User: The target is Regulator, from Alphaproteobacteria.

Target sequence: MNAARKSTIAVVDDDVRVLESIEDLLESAGHSVRLFSSPQSLLERDVLRKIDCLIADIGMPVVDGFELRRRARNVRPDLPVIFITARHEAADQRRAAAESHHGFFRKPFDASALLAAVALAVLASSRGE

Starting minibinder: MTEKEEQYMQQIQFMMNALKRVVPPEIVEKAKERREKLLKEYGVSNAEKAQKEFDDSVLKLLQ

A model of the two together, with the target as the first chain:
Amino acid sequence: MNAARKSTIAVVDDDVRVLESIEDLLESAGHSVRLFSSPQSLLERDVLRKIDCLIADIGMPVVDGFELRRRARNVRPDLPVIFITARHEAADQRRAAAESHHGFFRKPFDASALLAAVALAVLASSRGE
Amino acid sequence: MTEKEEQYMQQIQFMMNALKRVVPPEIVEKAKERREKLLKEYGVSNAEKAQKEFDDSVLKLLQ
Repeated sequence: MNAARKSTIAVVDDDVRVLESIEDLLESAGHSVRLFSSPQSLLERDVLRKIDCLIADIGMPVVDGFELRRRARNVRPDLPVIFITARHEAADQRRAAAESHHGFFRKPFDASALLAAVALAVLASSRGE
Repeated sequence: MTEKEEQYMQQIQFMMNALKRVVPPEIVEKAKERREKLLKEYGVSNAEKAQKEFDDSVLKLLQ
């Protein structure tokens, strides 16, 4: 019948412990995961066309998560993006809401909340291959 | 309402909005009923627990 195709979730964060924690969580829920410690590898067209959802750390140096979202969506306009952050700033939350994101989570994040957001983003996603 | 309570309530609203985009109206109505019940049961003072239970309910609705 409809045996679910594994969704591929990209995670970009410069903290490897965060990457591994999210990978463990997402894999336990049945997703395929691609980890990136910097934005440059993710922004390749072939990578962006093969993922169903992007989880991006806002607080990255040089290219922050908002800029990463903008660049990724230039290639994949329909790519769902979920933000994560260690910061507790209302301006970040307001900006995330204005950019039509698929979730905004402060670290440490709640496992159920992140999984629910990813599931909804994947359902909304379409690959542009 | 404290800043944390506000954030938990905003998370519930984000999840409700995301759900509305991808599921049929009857599932949206089930989620609205669940949200109302949780907020009545826990109130704003226990918004963290309301938010956690709502997110669990969303996952079950998608299964």

All effects on binding are estimated from modeled structures, and none has been tested experimentally.

What does Gln7Met+Tyr8Ile do to the binder?

Model: Both residues sit in helix 1 and have no assignable partners, because the starting design has no reliable placement on the target. The pair is predicted to be neutral. The mutant cannot be placed either, so extra hydrophobicity here seems insufficient to define an interface. The starting sequence remains the working design.

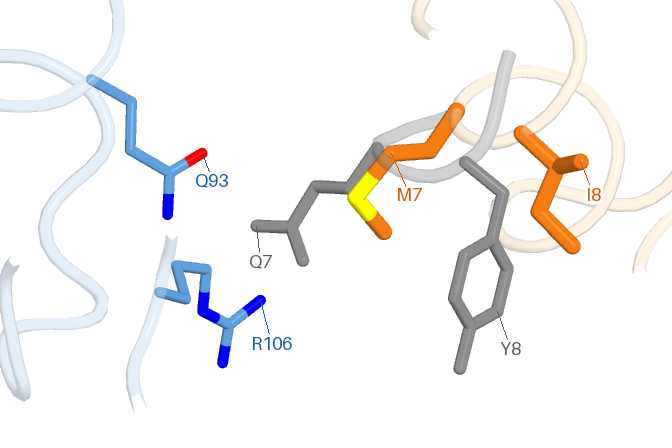
Gln7Met+Tyr8Ile near target Gln93 and Arg106, with old side chains gray, new ones orange and target residues blue. These views use one predicted model apiece and draw its polar contacts as dashes; the description keeps to bonds found in a majority of the models.

User: What about Glu3Phe+Leu19Gly?

Model: These helix 1 residues also lack dependable contacts. The mutant ranks worse and is dropped. Its position stays uncertain, so contacts cannot explain this, though glycine may weaken the helix.

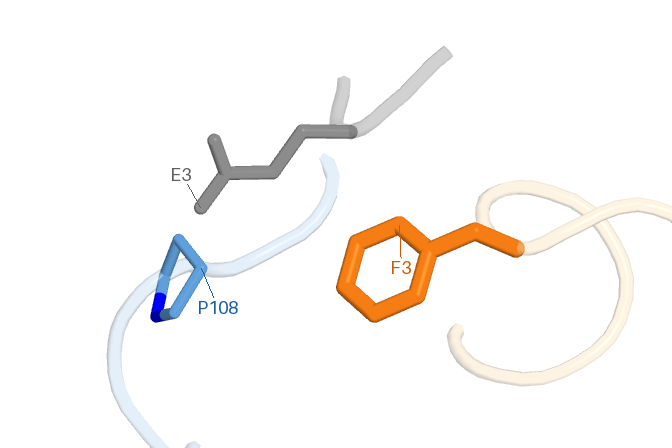
Glu3Phe near target Pro108, with the old binder overlaid on the new pose.

User: And Leu59Lys+Leu62Glu?

Model: Neither leucine, both in helix 3, has an established partner. Replacing them is predicted to be deleterious, so they stay. No clear binding mode emerges, but the charges may spoil a useful hydrophobic surface.

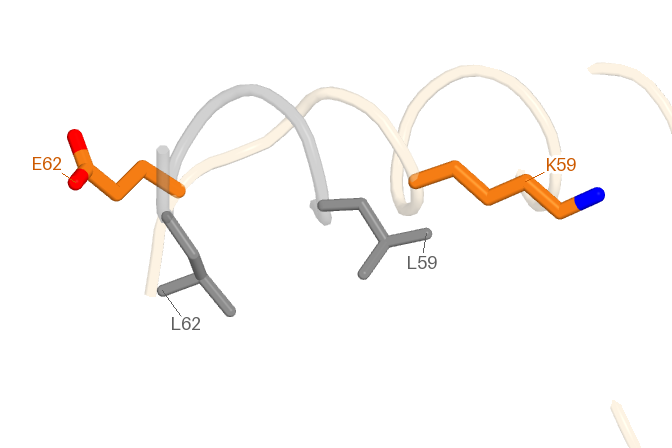
Leu59Lys+Leu62Glu, with the old binder overlaid on the new pose and no target residue close enough to draw.

User: How does Lys4Asp+Asp55Ala fare?

Model: Lys4 in helix 1 and Asp55 in helix 3 start without defined contacts. This mutant ranks far better and becomes the working design. The binder now docks convincingly: Asp4 forms a salt bridge with target Arg106, and Ala55 nestles against target Ser112 and Ala113. Losing lysine may relieve repulsion from the arginine, while alanine may avoid burying a charge. Neither mutation can be credited alone.

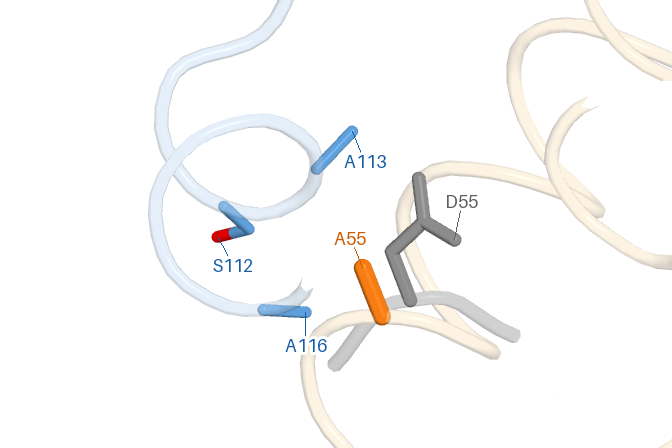
Asp55Ala beside target Ser112, Ala113 and Ala116.

User: What happens with Glu3Pro+Asp56Glu?

Model: Binder Glu3 makes a salt bridge with target Arg106, and Asp56 in helix 3 hydrogen-bonds to target Ser112. The mutant outperforms the working design in silico, and both mutations carry forward. Pro3 makes a backbone hydrogen bond to target Gln93, while Glu56 only grazes Ser112. Proline often suits the start of a helix, which may offset the lost polar contacts, although its contribution is not isolated.

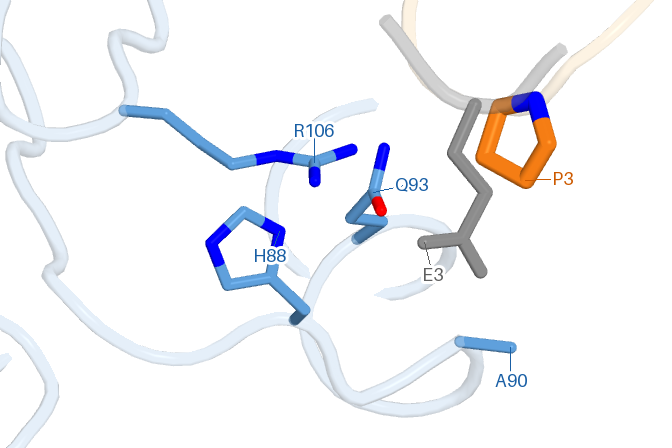
Glu3Pro with target His88, Ala90, Gln93 and Arg106.

User: What about Ala18Pro+Leu19Tyr?

Model: Both helix 1 residues rest against target Leu120. The pair is predicted to be strongly deleterious and is discarded. The binder loses its defined placement, plausibly because proline disrupts the helix this far along, or because tyrosine fits poorly against the leucine.

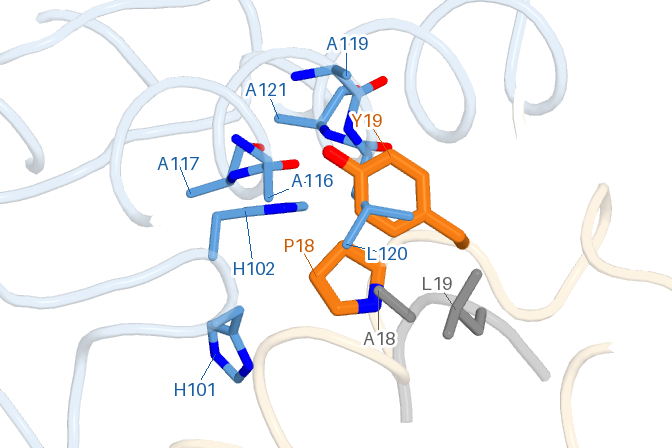
Ala18Pro+Leu19Tyr overlaid on the earlier pose, near target His101, His102 and Leu120.

User: And Asp4Asn+Arg21Gln?

Model: Asp4 pairs with target Arg106, while Arg21, later in helix 1, brushes target Arg127. The ranking is essentially unchanged, so the working design stands. Asn4 hydrogen-bonds to Arg106, and Gln21 has no consistent partner. A negative charge at position 4 therefore appears dispensable.

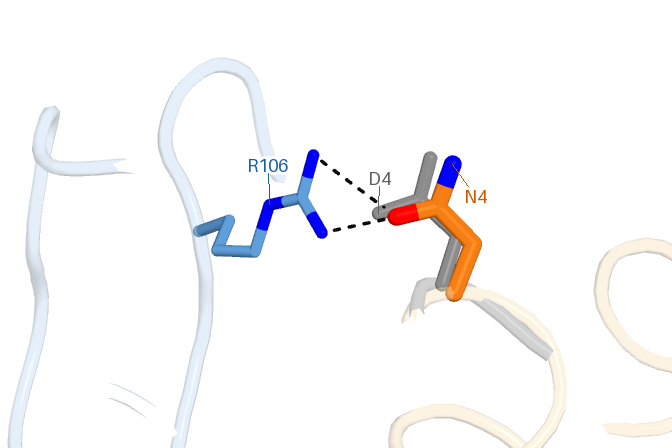
Asp4Asn beside target Arg106.

User: What does Pro3Asn+Asp4Trp do?

Model: Pro3 has its backbone hydrogen bond to target Gln93, and Asp4 its salt bridge. This pair is predicted to be neutral and is not adopted. Asn3 contacts target Ala90 and Gln93, while Trp4 spreads across target Thr85, Gln93, Phe104, Phe105 and Arg106. Binder Tyr8 also gains a hydrogen bond to Arg106. The broader contact may simply compensate for what is lost.

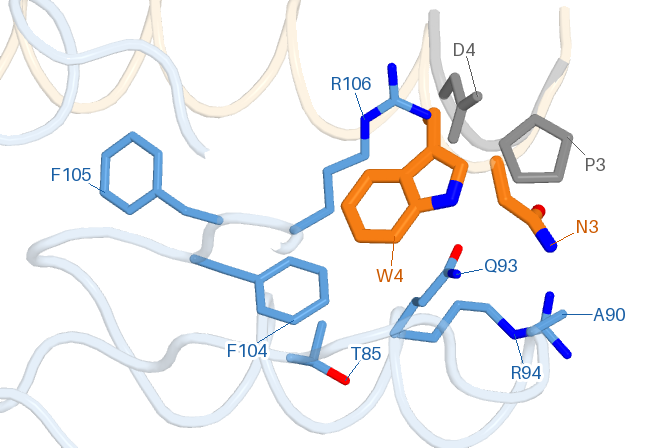
Pro3Asn+Asp4Trp among target Ala90, Gln93, Phe104, Phe105 and Arg106.

User: How about Pro3Gly+Val58Thr?

Model: Pro3 bonds to target Gln93, and Val58 in helix 3 lies against target Ala116 and Leu120. The mutant underperforms in silico and is set aside. Gly3 only skims target Gln93 and Arg106, Thr58 hardly engages valine's partners, and binder Gln7 loses contact with target Phe104. Glycine may loosen the helix start, and threonine's hydroxyl probably suits the nonpolar patch poorly.

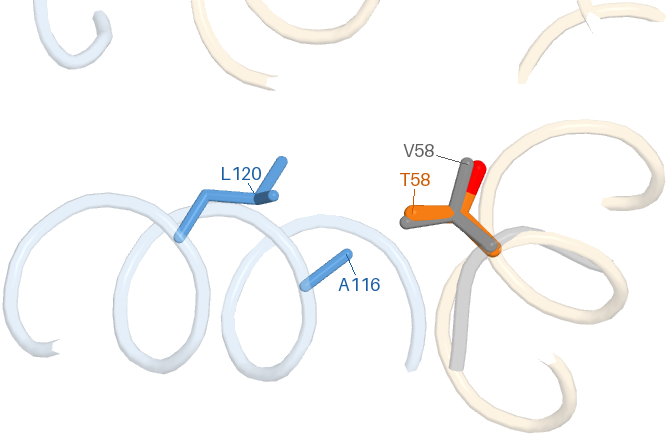
Val58Thr facing target Ala116 and Leu120.

User: And Leu19Phe+Leu62Met?

Model: Both binder leucines touch target Leu120, and Leu62 also reaches target Leu123. This mutant ranks worse, so the leucines remain. Both replacements still meet Leu120, but Met62 trades Leu123 for target Ala119, and binder Val58 loses target Ala116. Shape seems to matter here as well as hydrophobicity.

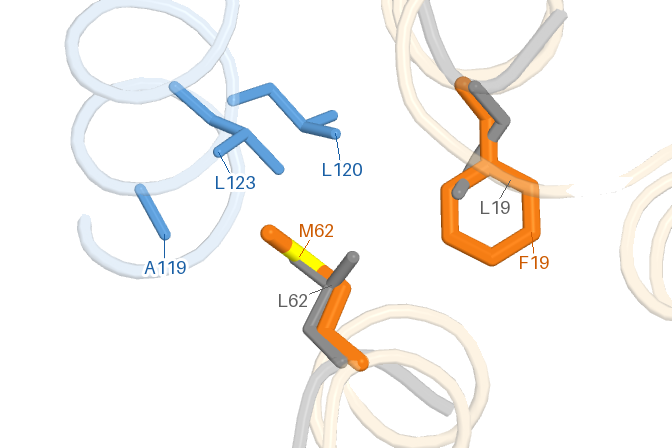
Leu19Phe+Leu62Met around target Ala119, Leu120 and Leu123.

User: What comes of Gln11Arg+Ala55Gln?

Model: Gln11 in helix 1 hydrogen-bonds to the backbone of target Phe104 and leans on Phe105, both in a strand. Ala55 sits against target Ser112 and Ala113. The mutant ranks far worse and is rejected. No reliable docking remains, suggesting that one or both longer side chains crowd a close-fitting interface.

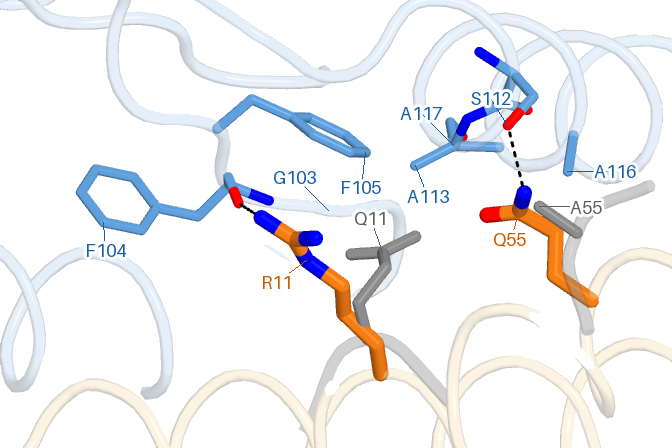
Gln11Arg+Ala55Gln with target Phe104, Phe105, Ser112 and Ala113.

User: What about Arg21Pro+Leu62Glu?

Model: Arg21 makes glancing contact with target Arg127, while Leu62 covers target Leu120 and Leu123. In silico the mutant underperforms by a wide margin, and neither mutation is kept. Its placement becomes uncertain. Proline could distort helix 1, and glutamate would put a charge against two leucines, consistent with the earlier loss involving Leu62Glu.

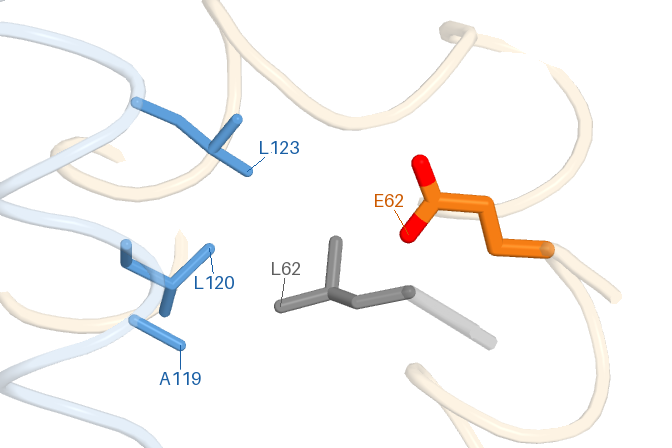
Leu62Glu overlaid on the earlier pose, beside target Ala119, Leu120 and Leu123.

User: How does Gln7Ser+Leu59Glu compare?

Model: Gln7 touches target Phe104 and hydrogen-bonds to Arg106, while Leu59 fits against target Ser112, Leu115 and Ala116. The change is predicted to be highly deleterious and is dropped. Ser7 scarcely reaches Arg106, and Glu59 retains only Ala116. Serine is probably too short, and glutamate too polar for this largely hydrophobic site.

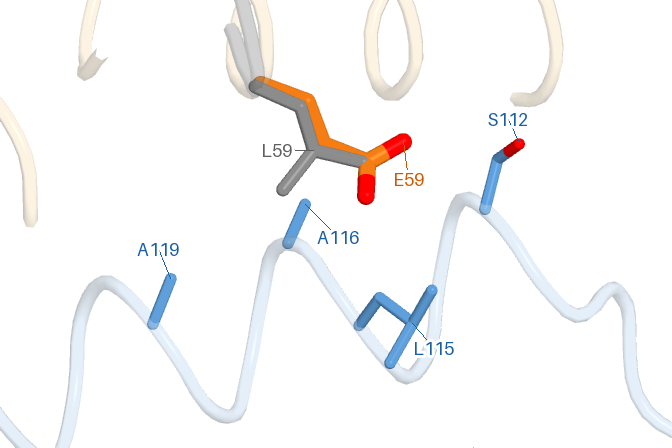
Leu59Glu near target Ser112, Leu115, Ala116 and Ala119.

User: And Leu19Glu+Gln51Asn?

Model: Leu19 contacts target Leu120, and Gln51 in helix 3 contacts target Ala113. Ranking far worse, this mutant leaves the working design in place. It has no trustworthy binding mode. A charge beside Leu120 is a likely cause, though shortening residue 51 may contribute.

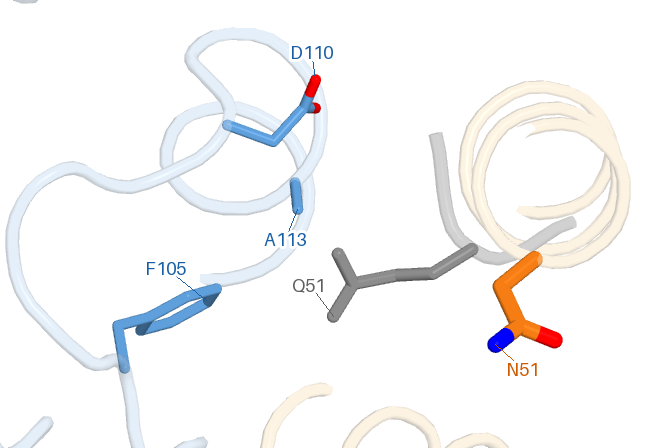
Gln51Asn overlaid on the earlier pose, near target Phe105, Asp110 and Ala113.

User: What does Ala55Met+Leu59Phe do?

Model: These residues face the same target helix, Ala55 at Ser112 and Ala113, and Leu59 at Ser112, Leu115 and Ala116. The mutant underperforms severely in silico and is discarded. The binder no longer settles in a clear position. Both replacements are hydrophobic, so the likelier problem is bulk holding the helices apart.

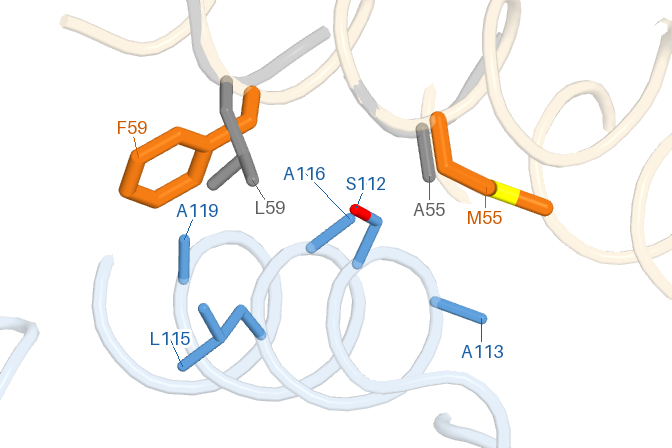
Ala55Met+Leu59Phe along target Ser112, Ala113, Leu115 and Ala116.

User: What about Gln11Asn+Arg21Glu?

Model: Gln11 bonds to the backbone of target Phe104 and touches Phe105, while Arg21 just reaches target Arg127. The pair is predicted to be beneficial and joins the working design. Asn11 preserves both contacts, and Glu21 still only brushes Arg127. Elsewhere, binder Gln7 gains contact with Phe105 and a hydrogen bond to the target Arg106 backbone, and binder Gln10 gains one to target Gln93. The shorter asparagine may let helix 1 sit closer to the strand, while glutamate may ease repulsion from Arg127. Their contributions cannot be separated.

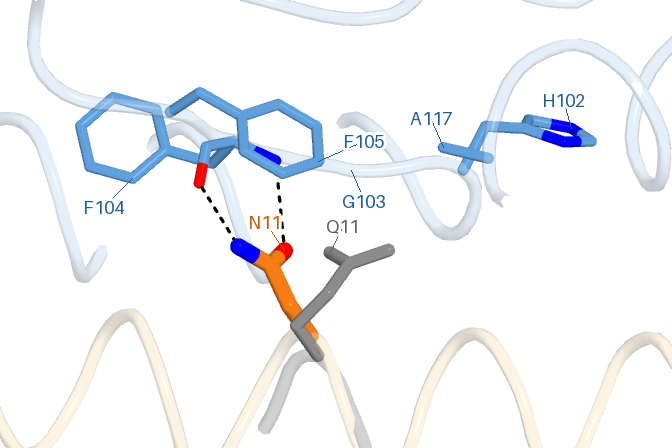
Gln11Asn beside target Gly103, Phe104 and Phe105.

User: Which design is best overall?

Model: The design carrying Glu3Pro+Lys4Asp+Gln11Asn+Arg21Glu+Asp55Ala+Asp56Glu, which ranks far better than the start and has a confidently predicted interface.

Final sequence: MTPDEEQYMQNIQFMMNALKEVVPPEIVEKAKERREKLLKEYGVSNAEKAQKEFAESVLKLLQ

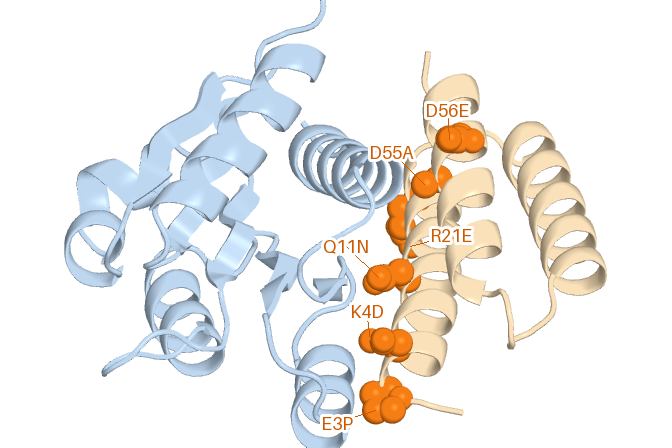
The final complex, with the target pale blue, the binder pale orange and side chains that differ from the start as orange spheres.

User: What does this target want from a binder?

Model: The predictions favor a hydrophobic face against the target helix running from Ser112 to Ala124. Binder Met15, Ala18, Leu19, Val58 and Leu62 surround target Leu120, and Val22 meets target Leu123 and Ala124. They favor a small residue at binder position 55, valine at 58 and leucines at 19, 59 and 62.

Along the target strand from Phe104 to Arg106, the models prefer hydrogen-bonding side chains of suitable length, namely binder Gln7 and Asn11. Nearby, Gln10 bonds to target Gln93, Phe14 covers target Ala97, His101 and Gly103, and Lys52 pairs with target Asp110. Binder position 4 appears permissive, accepting aspartate, asparagine or tryptophan beside Arg106.

Because the mutations come in pairs, these individual preferences are inferences. The predictions argue against charges on the hydrophobic face, extra bulk at 11, 55 and 59, a short side chain at 7, and proline within the body of helix 1.